Shaping a nanobody against a Parcubacteria nucleotidyltransferase domain protein

The target is a polymerase beta nucleotidyltransferase domain-containing protein from the Parcubacteria group.

Target sequence: MKNDFQKLLDKFRRLSLPVRQYAIYGSGPLAARGIREAKDLDVIVTDNLYQKLKEEYPRDSKKERIKIGEIEIYPSWAWEPKINGLEGVIKRAEVINGLRFIRLDDLLECKRKMGRPKDFEDIRLIRDYLQNQNLGKLRKISY

Starting nanobody, numbered sequentially along the chain: EVQLVESGGGLVQAGGSLRLSCVASGIITDDNILAWYRQPPGNERDWVATIYGDRLYYADSVKGRFTVSRDNAKNTLYLQMNSLEPEDTATYYCWDVDRGIWGQGTLVTVSS

This is the structural model for those sequences.
Amino acid sequence: MKNDFQKLLDKFRRLSLPVRQYAIYGSGPLAARGIREAKDLDVIVTDNLYQKLKEEYPRDSKKERIKIGEIEIYPSWAWEPKINGLEGVIKRAEVINGLRFIRLDDLLECKRKMGRPKDFEDIRLIRDYLQNQNLGKLRKISY
Amino acid sequence: EVQLVESGGGLVQAGGSLRLSCVASGIITDDNILAWYRQPPGNERDWVATIYGDRLYYADSVKGRFTVSRDNAKNTLYLQMNSLEPEDTATYYCWDVDRGIWGQGTLVTVSS
Repeated sequence: MKNDFQKLLDKFRRLSLPVRQYAIYGSGPLAARGIREAKDLDVIVTDNLYQKLKEEYPRDSKKERIKIGEIEIYPSWAWEPKINGLEGVIKRAEVINGLRFIRLDDLLECKRKMGRPKDFEDIRLIRDYLQNQNLGKLRKISY
Repeated sequence: EVQLVESGGGLVQAGGSLRLSCVASGIITDDNILAWYRQPPGNERDWVATIYGDRLYYADSVKGRFTVSRDNAKNTLYLQMNSLEPEDTATYYCWDVDRGIWGQGTLVTVSS
């Protein structure tokens, strides 16, 4: 049985975005790892891809994003975290289940710069997740 | 490694005040994100307050009653708690958000 996040990912896969021109960010990387749920899917794309998508989805295009249902697609100039350049963040993206997600360390910096209480709570959850993974790796090595 | 040690907890009557301290063994600066959490008996840890530079954030349940502050020269985070209510009874923890470390906690009990 697919949960709501898996349904969002399936919808996103059908957009067939070029592999090296997007990264899922926001709450998506947390949901992909089971850290917490996500109700929408925030995606950053290269400006070239953004222009092509505006032509393909003109009715879904807003001033600062393209919104297709719960999927929100952002270009570099409207991406609020503005860390280390969007294209570098996309290039470093991690592959989870065939989709590309912003790296957790880049996401931590995004949330630090946004600086809202919900962002600090997400930082706590990510750091707890990373700490538990390191403990799991140490235990596995000890066997 | 950096450690955080909370102090100042205790038993207080409703309407009273307490000031909690969290001393870090490492250097803290305005660039550090520091927070207070609390864990009521039998419940999960709840966010209370965060300080980051000159920005202060509070949970709705404590807004107007609690004040977070820091003294970088003493590597210390504070939580001034006024107008305490029995629902404020909890173990209070400080959390260094950037380093990902918790203190051991200090118990606050508010009697009616």

All structures and binding effects described here are inferred by computation, not observed in experiments.

The first candidate carries T50->F in the binder's CDR2 and V97->L in CDR3. T50 rests against the target's F120, while V97 touches the target's I123 and hydrogen-bonds to R127 through its backbone. Is this pair predicted to strengthen or weaken binding? It is predicted to strengthen it, and both mutations carry forward. F50 now also reaches the target's P117, and L97 adds F120 to its partners. The binder's W95 gains contact with I123, though its D31 loses a salt bridge to the target's R112. Larger hydrophobic side chains probably cover this helical patch more fully.

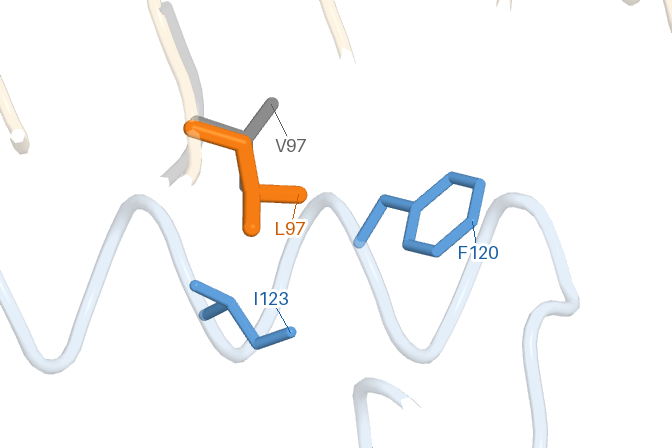
V97->L beside F120 and I123; in close-ups the old side chain is gray, the new one orange and target residues blue. Here and below, any dashes link polar atoms that lie close in one sampled model; the text goes by what most predictions agree on, which may be fewer bonds.

Next come Y57->D in CDR2 and W95->R and L97->H in CDR3. Y57 lies against the target's P117 and F120 and hydrogen-bonds to the G115 backbone, W95 covers I123 and R124, and L97 meets F120, I123 and R127. Does the modelled binder hold on any differently? Yes, it loses much of its hold, and no reliable pose emerges. Charged or polar groups likely suit this hydrophobic patch poorly, and R95 would face the target's positive R124.

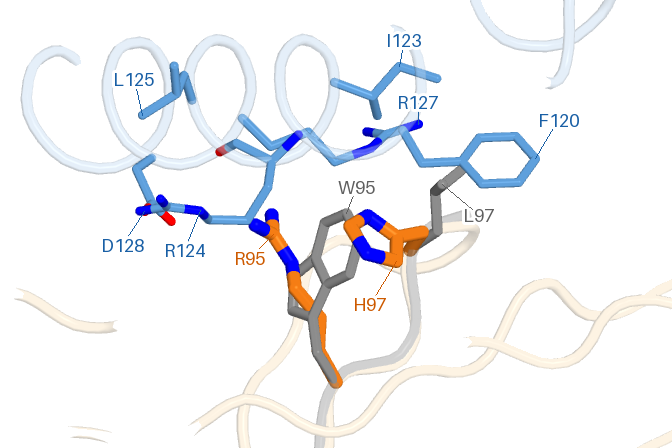
L97->H and W95->R, laid onto the earlier design's pose, near the target's F120, I123, R124 and R127.

Another candidate pairs I33->H in CDR1 with Y52->I in CDR2. I33 sits against the target's R112 and F120, and Y52 now hydrogen-bonds to R112. Is this a stronger predicted binder than the best design so far? No, it is far weaker, with no dependable placement. A polar ring may fit badly where isoleucine meets F120, but the two mutations cannot be judged separately.

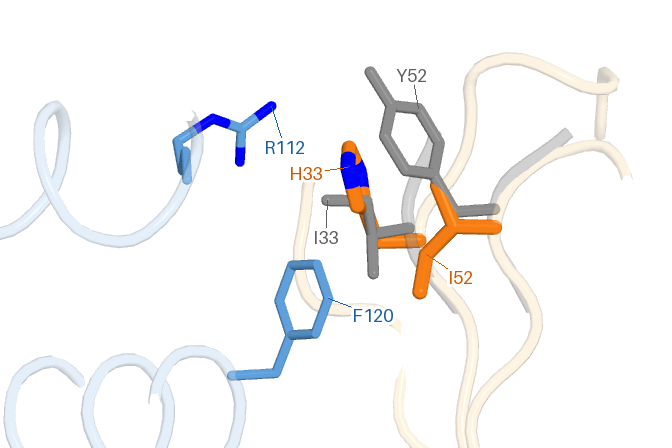
I33->H and Y52->I near the target's R112 and F120.

F50->L alters the CDR2 residue that covers the target's P117 and F120. Does the prediction favor or disfavor it? It strongly disfavors it, and the pose becomes uncertain. Leucine is hydrophobic too, so the broad, flat ring of phenylalanine seems to matter here.

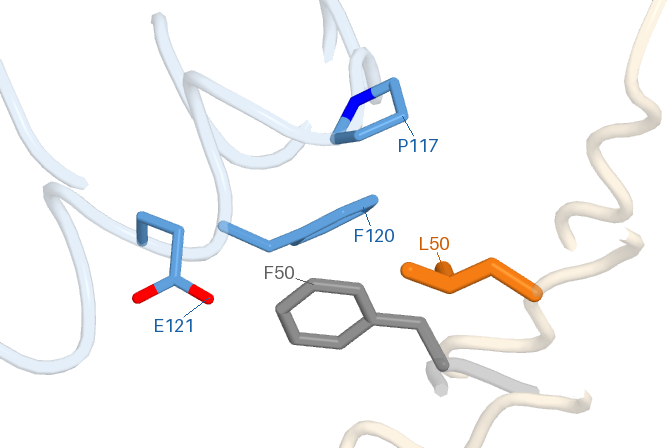
F50->L beside the target's P117, F120 and E121.

D31->E lengthens a CDR1 residue whose backbone hydrogen-bonds to the target's R112. Does it reduce predicted affinity? No, it leaves it about as it is, and the design keeps D31. E31 makes the same backbone bond, which plausibly depends little on the length of the acidic side chain.

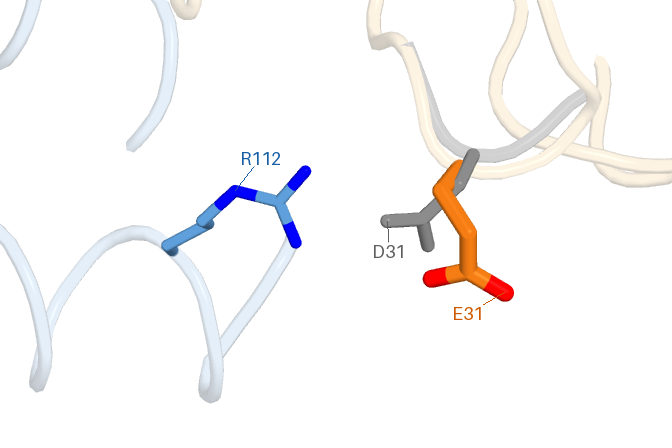
D31->E beside the target's R112.

Now take D31->F in CDR1 with F50->T and Y52->N in CDR2. The D31 backbone and Y52 both hydrogen-bond to the target's R112, and F50 covers P117 and F120. Would you estimate that binding is strengthened, weakened or preserved? It is greatly weakened, by the computed estimate, and no trustworthy pose is found. Losing the F50 ring is a plausible cause, though the other mutations may contribute.

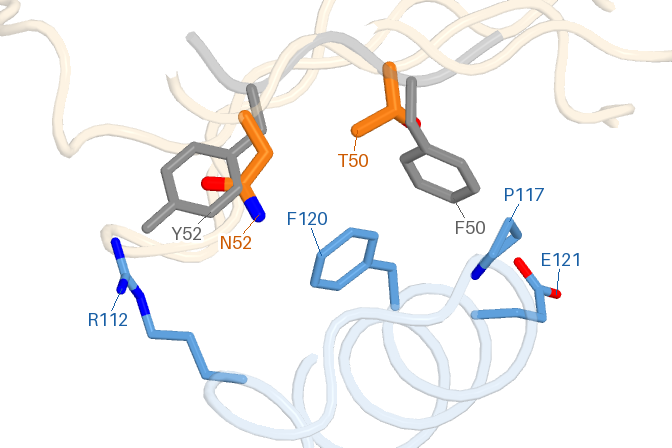
F50->T and Y52->N near the target's R112, P117, F120 and E121.

The next candidate combines N32->E in CDR1, Y52->R in CDR2 and G100->N in CDR3. N32 has no steady partner, Y52 bonds to the target's R112, and G100 only grazes R127 and Q131. Which way is binding predicted to move? It strengthens, and all three mutations are kept. N100 settles against the target's R127, while E32 still has no steady contact. R52 brings a positive charge close to R112, and the binder's Y57 loses touch with F120. The packing at R127 may outweigh these apparent costs, but no mutation can claim the gain alone.

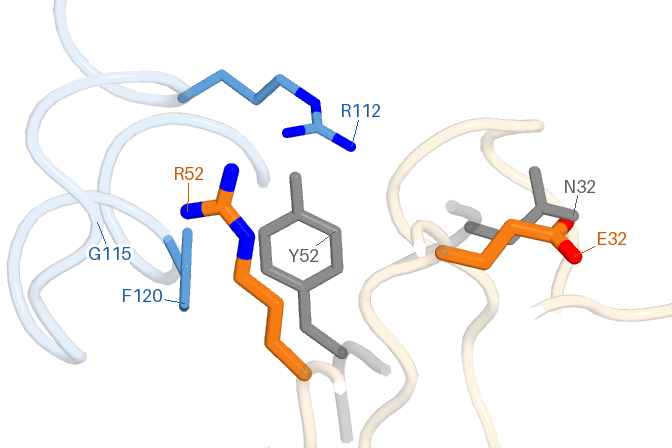
Y52->R and N32->E near the target's R112, G115 and F120.

D30->N removes a charge from a CDR1 residue with no lasting target contact. If we swap it in, does the modelled binder hold on any differently? Not really, so D30 stays. N30 finds no partner either, which probably explains the indifference.

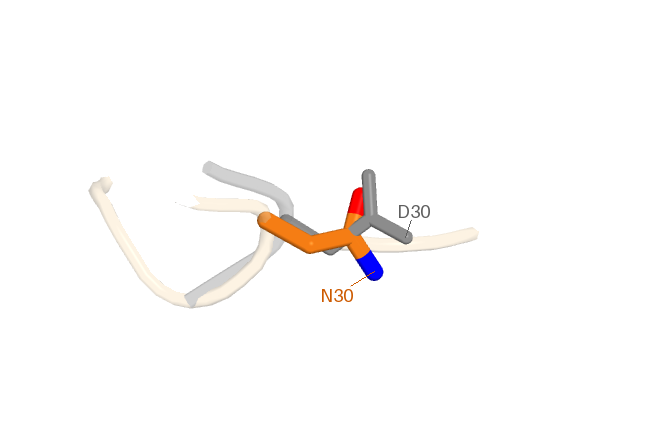
D30->N, with no target residue close enough to be drawn.

Consider D31->K, R52->Q and N100->W, one in each CDR. The D31 backbone bonds to the target's R112, R52 sits near that same arginine, and N100 leans on R127. Is the result predicted to bind more strongly than the best design so far? No, much more weakly. W100 touches both R124 and R127 on the target, but K31 loses the backbone bond and Q52 merely brushes R112 and F120. Putting lysine near the positive R112 may cost more than the tryptophan adds.

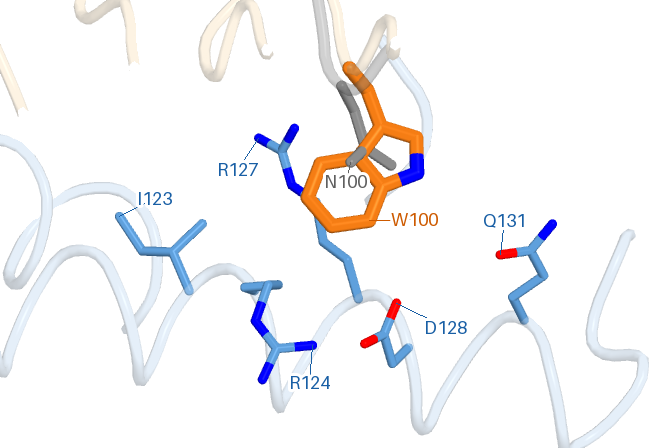
N100->W near the target's I123, R124, R127, D128 and Q131.

I33->Y puts an aromatic ring at the CDR1 position that touches the target's R112 and F120. Does it favor or disfavor binding in the model? It disfavors it heavily, leaving no convincing pose. The space beside those two residues is probably shaped for a more compact side chain.

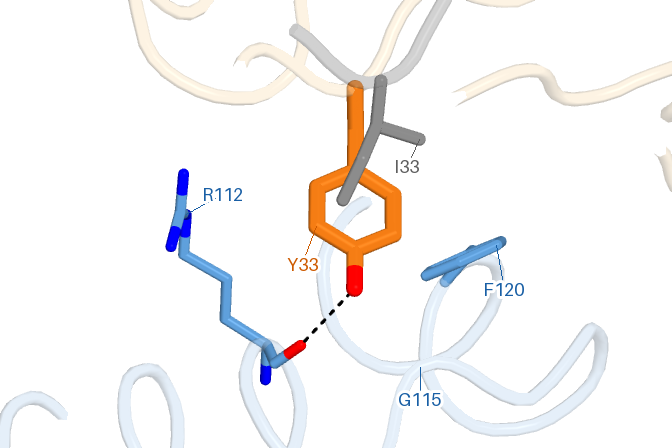
I33->Y near the target's R112, G115 and F120.

The following candidate joins D31->E and I33->F in CDR1 to D98->S in CDR3. All three original residues meet the target's R112: D31 through its backbone, I33 by packing that extends to F120, and D98 by a salt bridge. Does the set reduce predicted affinity? Yes, sharply, and the binder cannot be placed reliably. D31->E was neutral alone in an earlier design, so suspicion falls on the ring at 33, the removal of the D98 charge, or both.

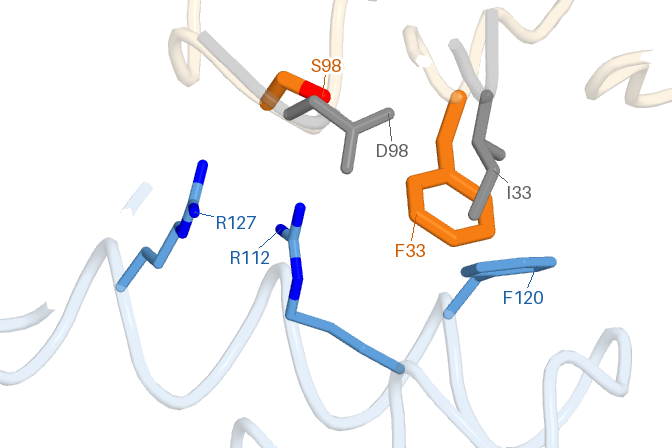
I33->F and D98->S near the target's R112, F120 and R127.

Then come R55->F in CDR2 and L97->T and D98->A in CDR3. R55 skims the target's G115, L97 packs against F120 and I123 while its backbone bonds to R127, and D98 pairs with R112. What is your estimate: stronger, weaker or preserved? Far weaker, by this prediction, with no credible pose. Shrinking the hydrophobic residue and removing its acidic neighbor likely undermines CDR3's grip, while the part played by F55 is unclear.

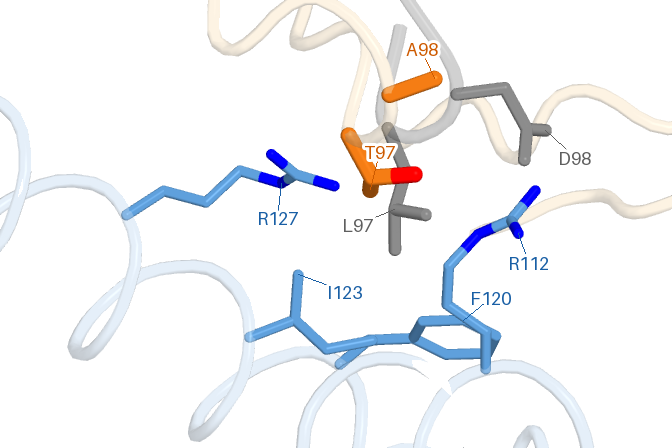
L97->T and D98->A near the target's R112, F120, I123 and R127.

Another set is I33->H, R52->Y and N100->E, spanning the CDRs. I33 contacts the target's R112 and F120, R52 lies close to R112, and N100 rests on R127. Is it predicted to strengthen or weaken binding? To weaken it greatly, and the placement is uncertain. Tyrosine at 52 was compatible with earlier designs, and glutamate might be expected to suit R127. Histidine is therefore the leading suspect, consistent with the other rings tried at 33.

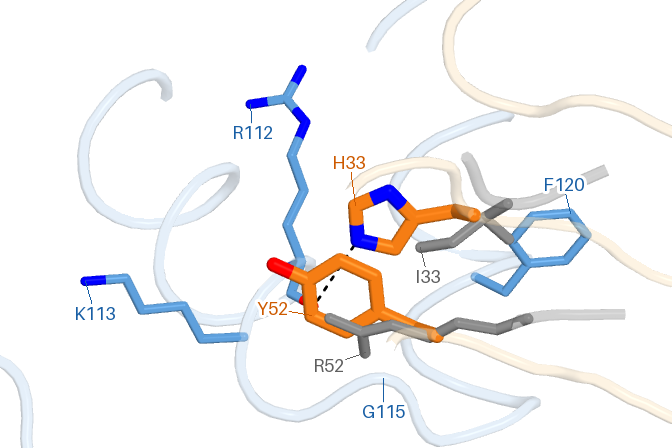
I33->H and R52->Y near the target's R112, K113, G115 and F120.

I33->V in CDR1 and F50->L in CDR2 make two hydrophobic residues smaller. Both originals touch the target's F120, with I33 also meeting R112 and F50 meeting P117. Does the predicted hold change? Yes, it loosens a great deal. Both replacements still touch F120, but V33 no longer reaches R112 and L50 no longer reaches P117. Spanning from F120 to a neighbor appears to be important.

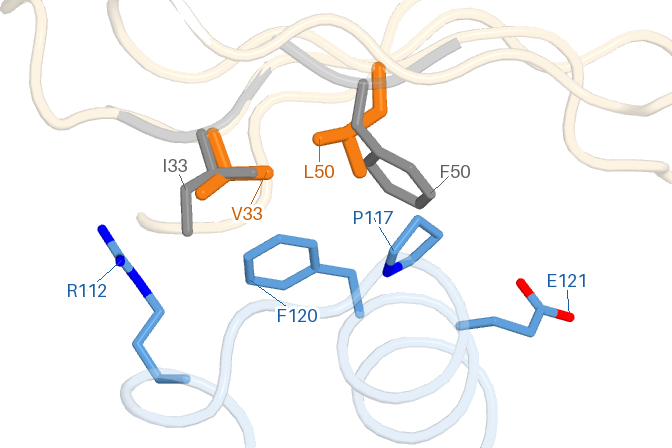
I33->V and F50->L near the target's R112, P117, F120 and E121.

R52->G removes the CDR2 side chain that lies near the target's R112. Is this a stronger binder than the best design so far? Yes, it is predicted to be stronger, and G52 carries forward. Glycine makes no steady contact itself, but the binder's R55 now hydrogen-bonds to the target's backbone at K113 and G115. R55 also comes close to R112, so relief of charge repulsion is an incomplete explanation. Extra room or flexibility may let the loop seat R55 better.

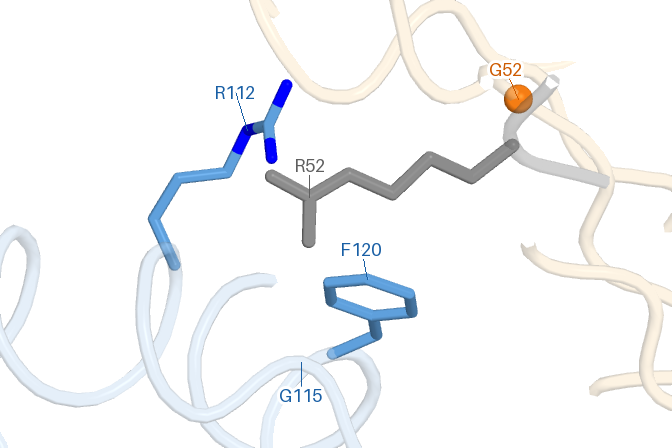
R52->G near the target's R112, G115 and F120.

Now try E32->M in CDR1 with F50->T in CDR2. E32 makes only glancing contact with the target's R112, while F50 spans P117 and F120. Does the model favor or disfavor the pair? It disfavors it by a wide margin. M32 stays peripheral, and T50 retains only F120. The binder's R55 loses its bond to K113, and both R55 and Y57 come away from F120. The F50 ring may help position the rest of CDR2, although an effect of M32 cannot be excluded.

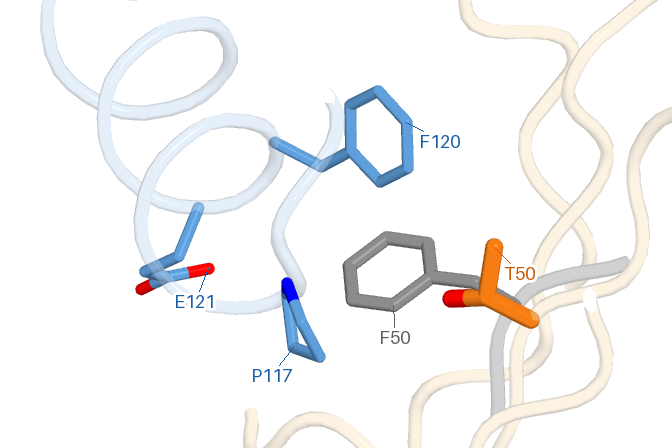
F50->T beside the target's P117, F120 and E121.

The best design overall carries N32->E, T50->F, Y52->G, V97->L and G100->N. It is predicted to bind far better than the starting nanobody, and its interface is modelled with confidence.

Final sequence: EVQLVESGGGLVQAGGSLRLSCVASGIITDDEILAWYRQPPGNERDWVAFIGGDRLYYADSVKGRFTVSRDNAKNTLYLQMNSLEPEDTATYYCWDLDRNIWGQGTLVTVSS

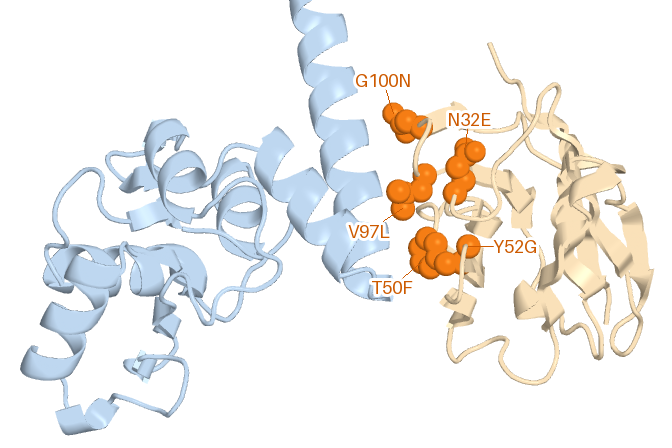
The final complex, with the target pale blue, the binder pale orange and side chains that differ from the start as orange spheres.

The predictions favor a binder that surrounds the target's F120 and covers nearby P117 and I123. That means isoleucine at binder position 33, phenylalanine at 50 and leucine at 97, supported by Y57 and W95. The framework also contributes, though it was never varied: W47 meets the target's P117, Y37 hydrogen-bonds to E121, and both Y37 and W102 lie against R124.

Around this core, the favored design pairs the acidic D98 with the target's R112 and rests N100 on R127, while the backbones of D31 and L97 bond to R112 and R127 respectively. Glycine at 52 appears to let R55 reach the target's backbone at K113 and G115. Conservative changes at binder positions 30 and 31 make little predicted difference.

The predictions argue against rings at binder position 33 and smaller side chains at 50, each shown by a single mutation. On evidence from combined mutations only, they also discourage polar replacements at 57, 95 and 97, lysine at 31, and loss of the negative charge at 98.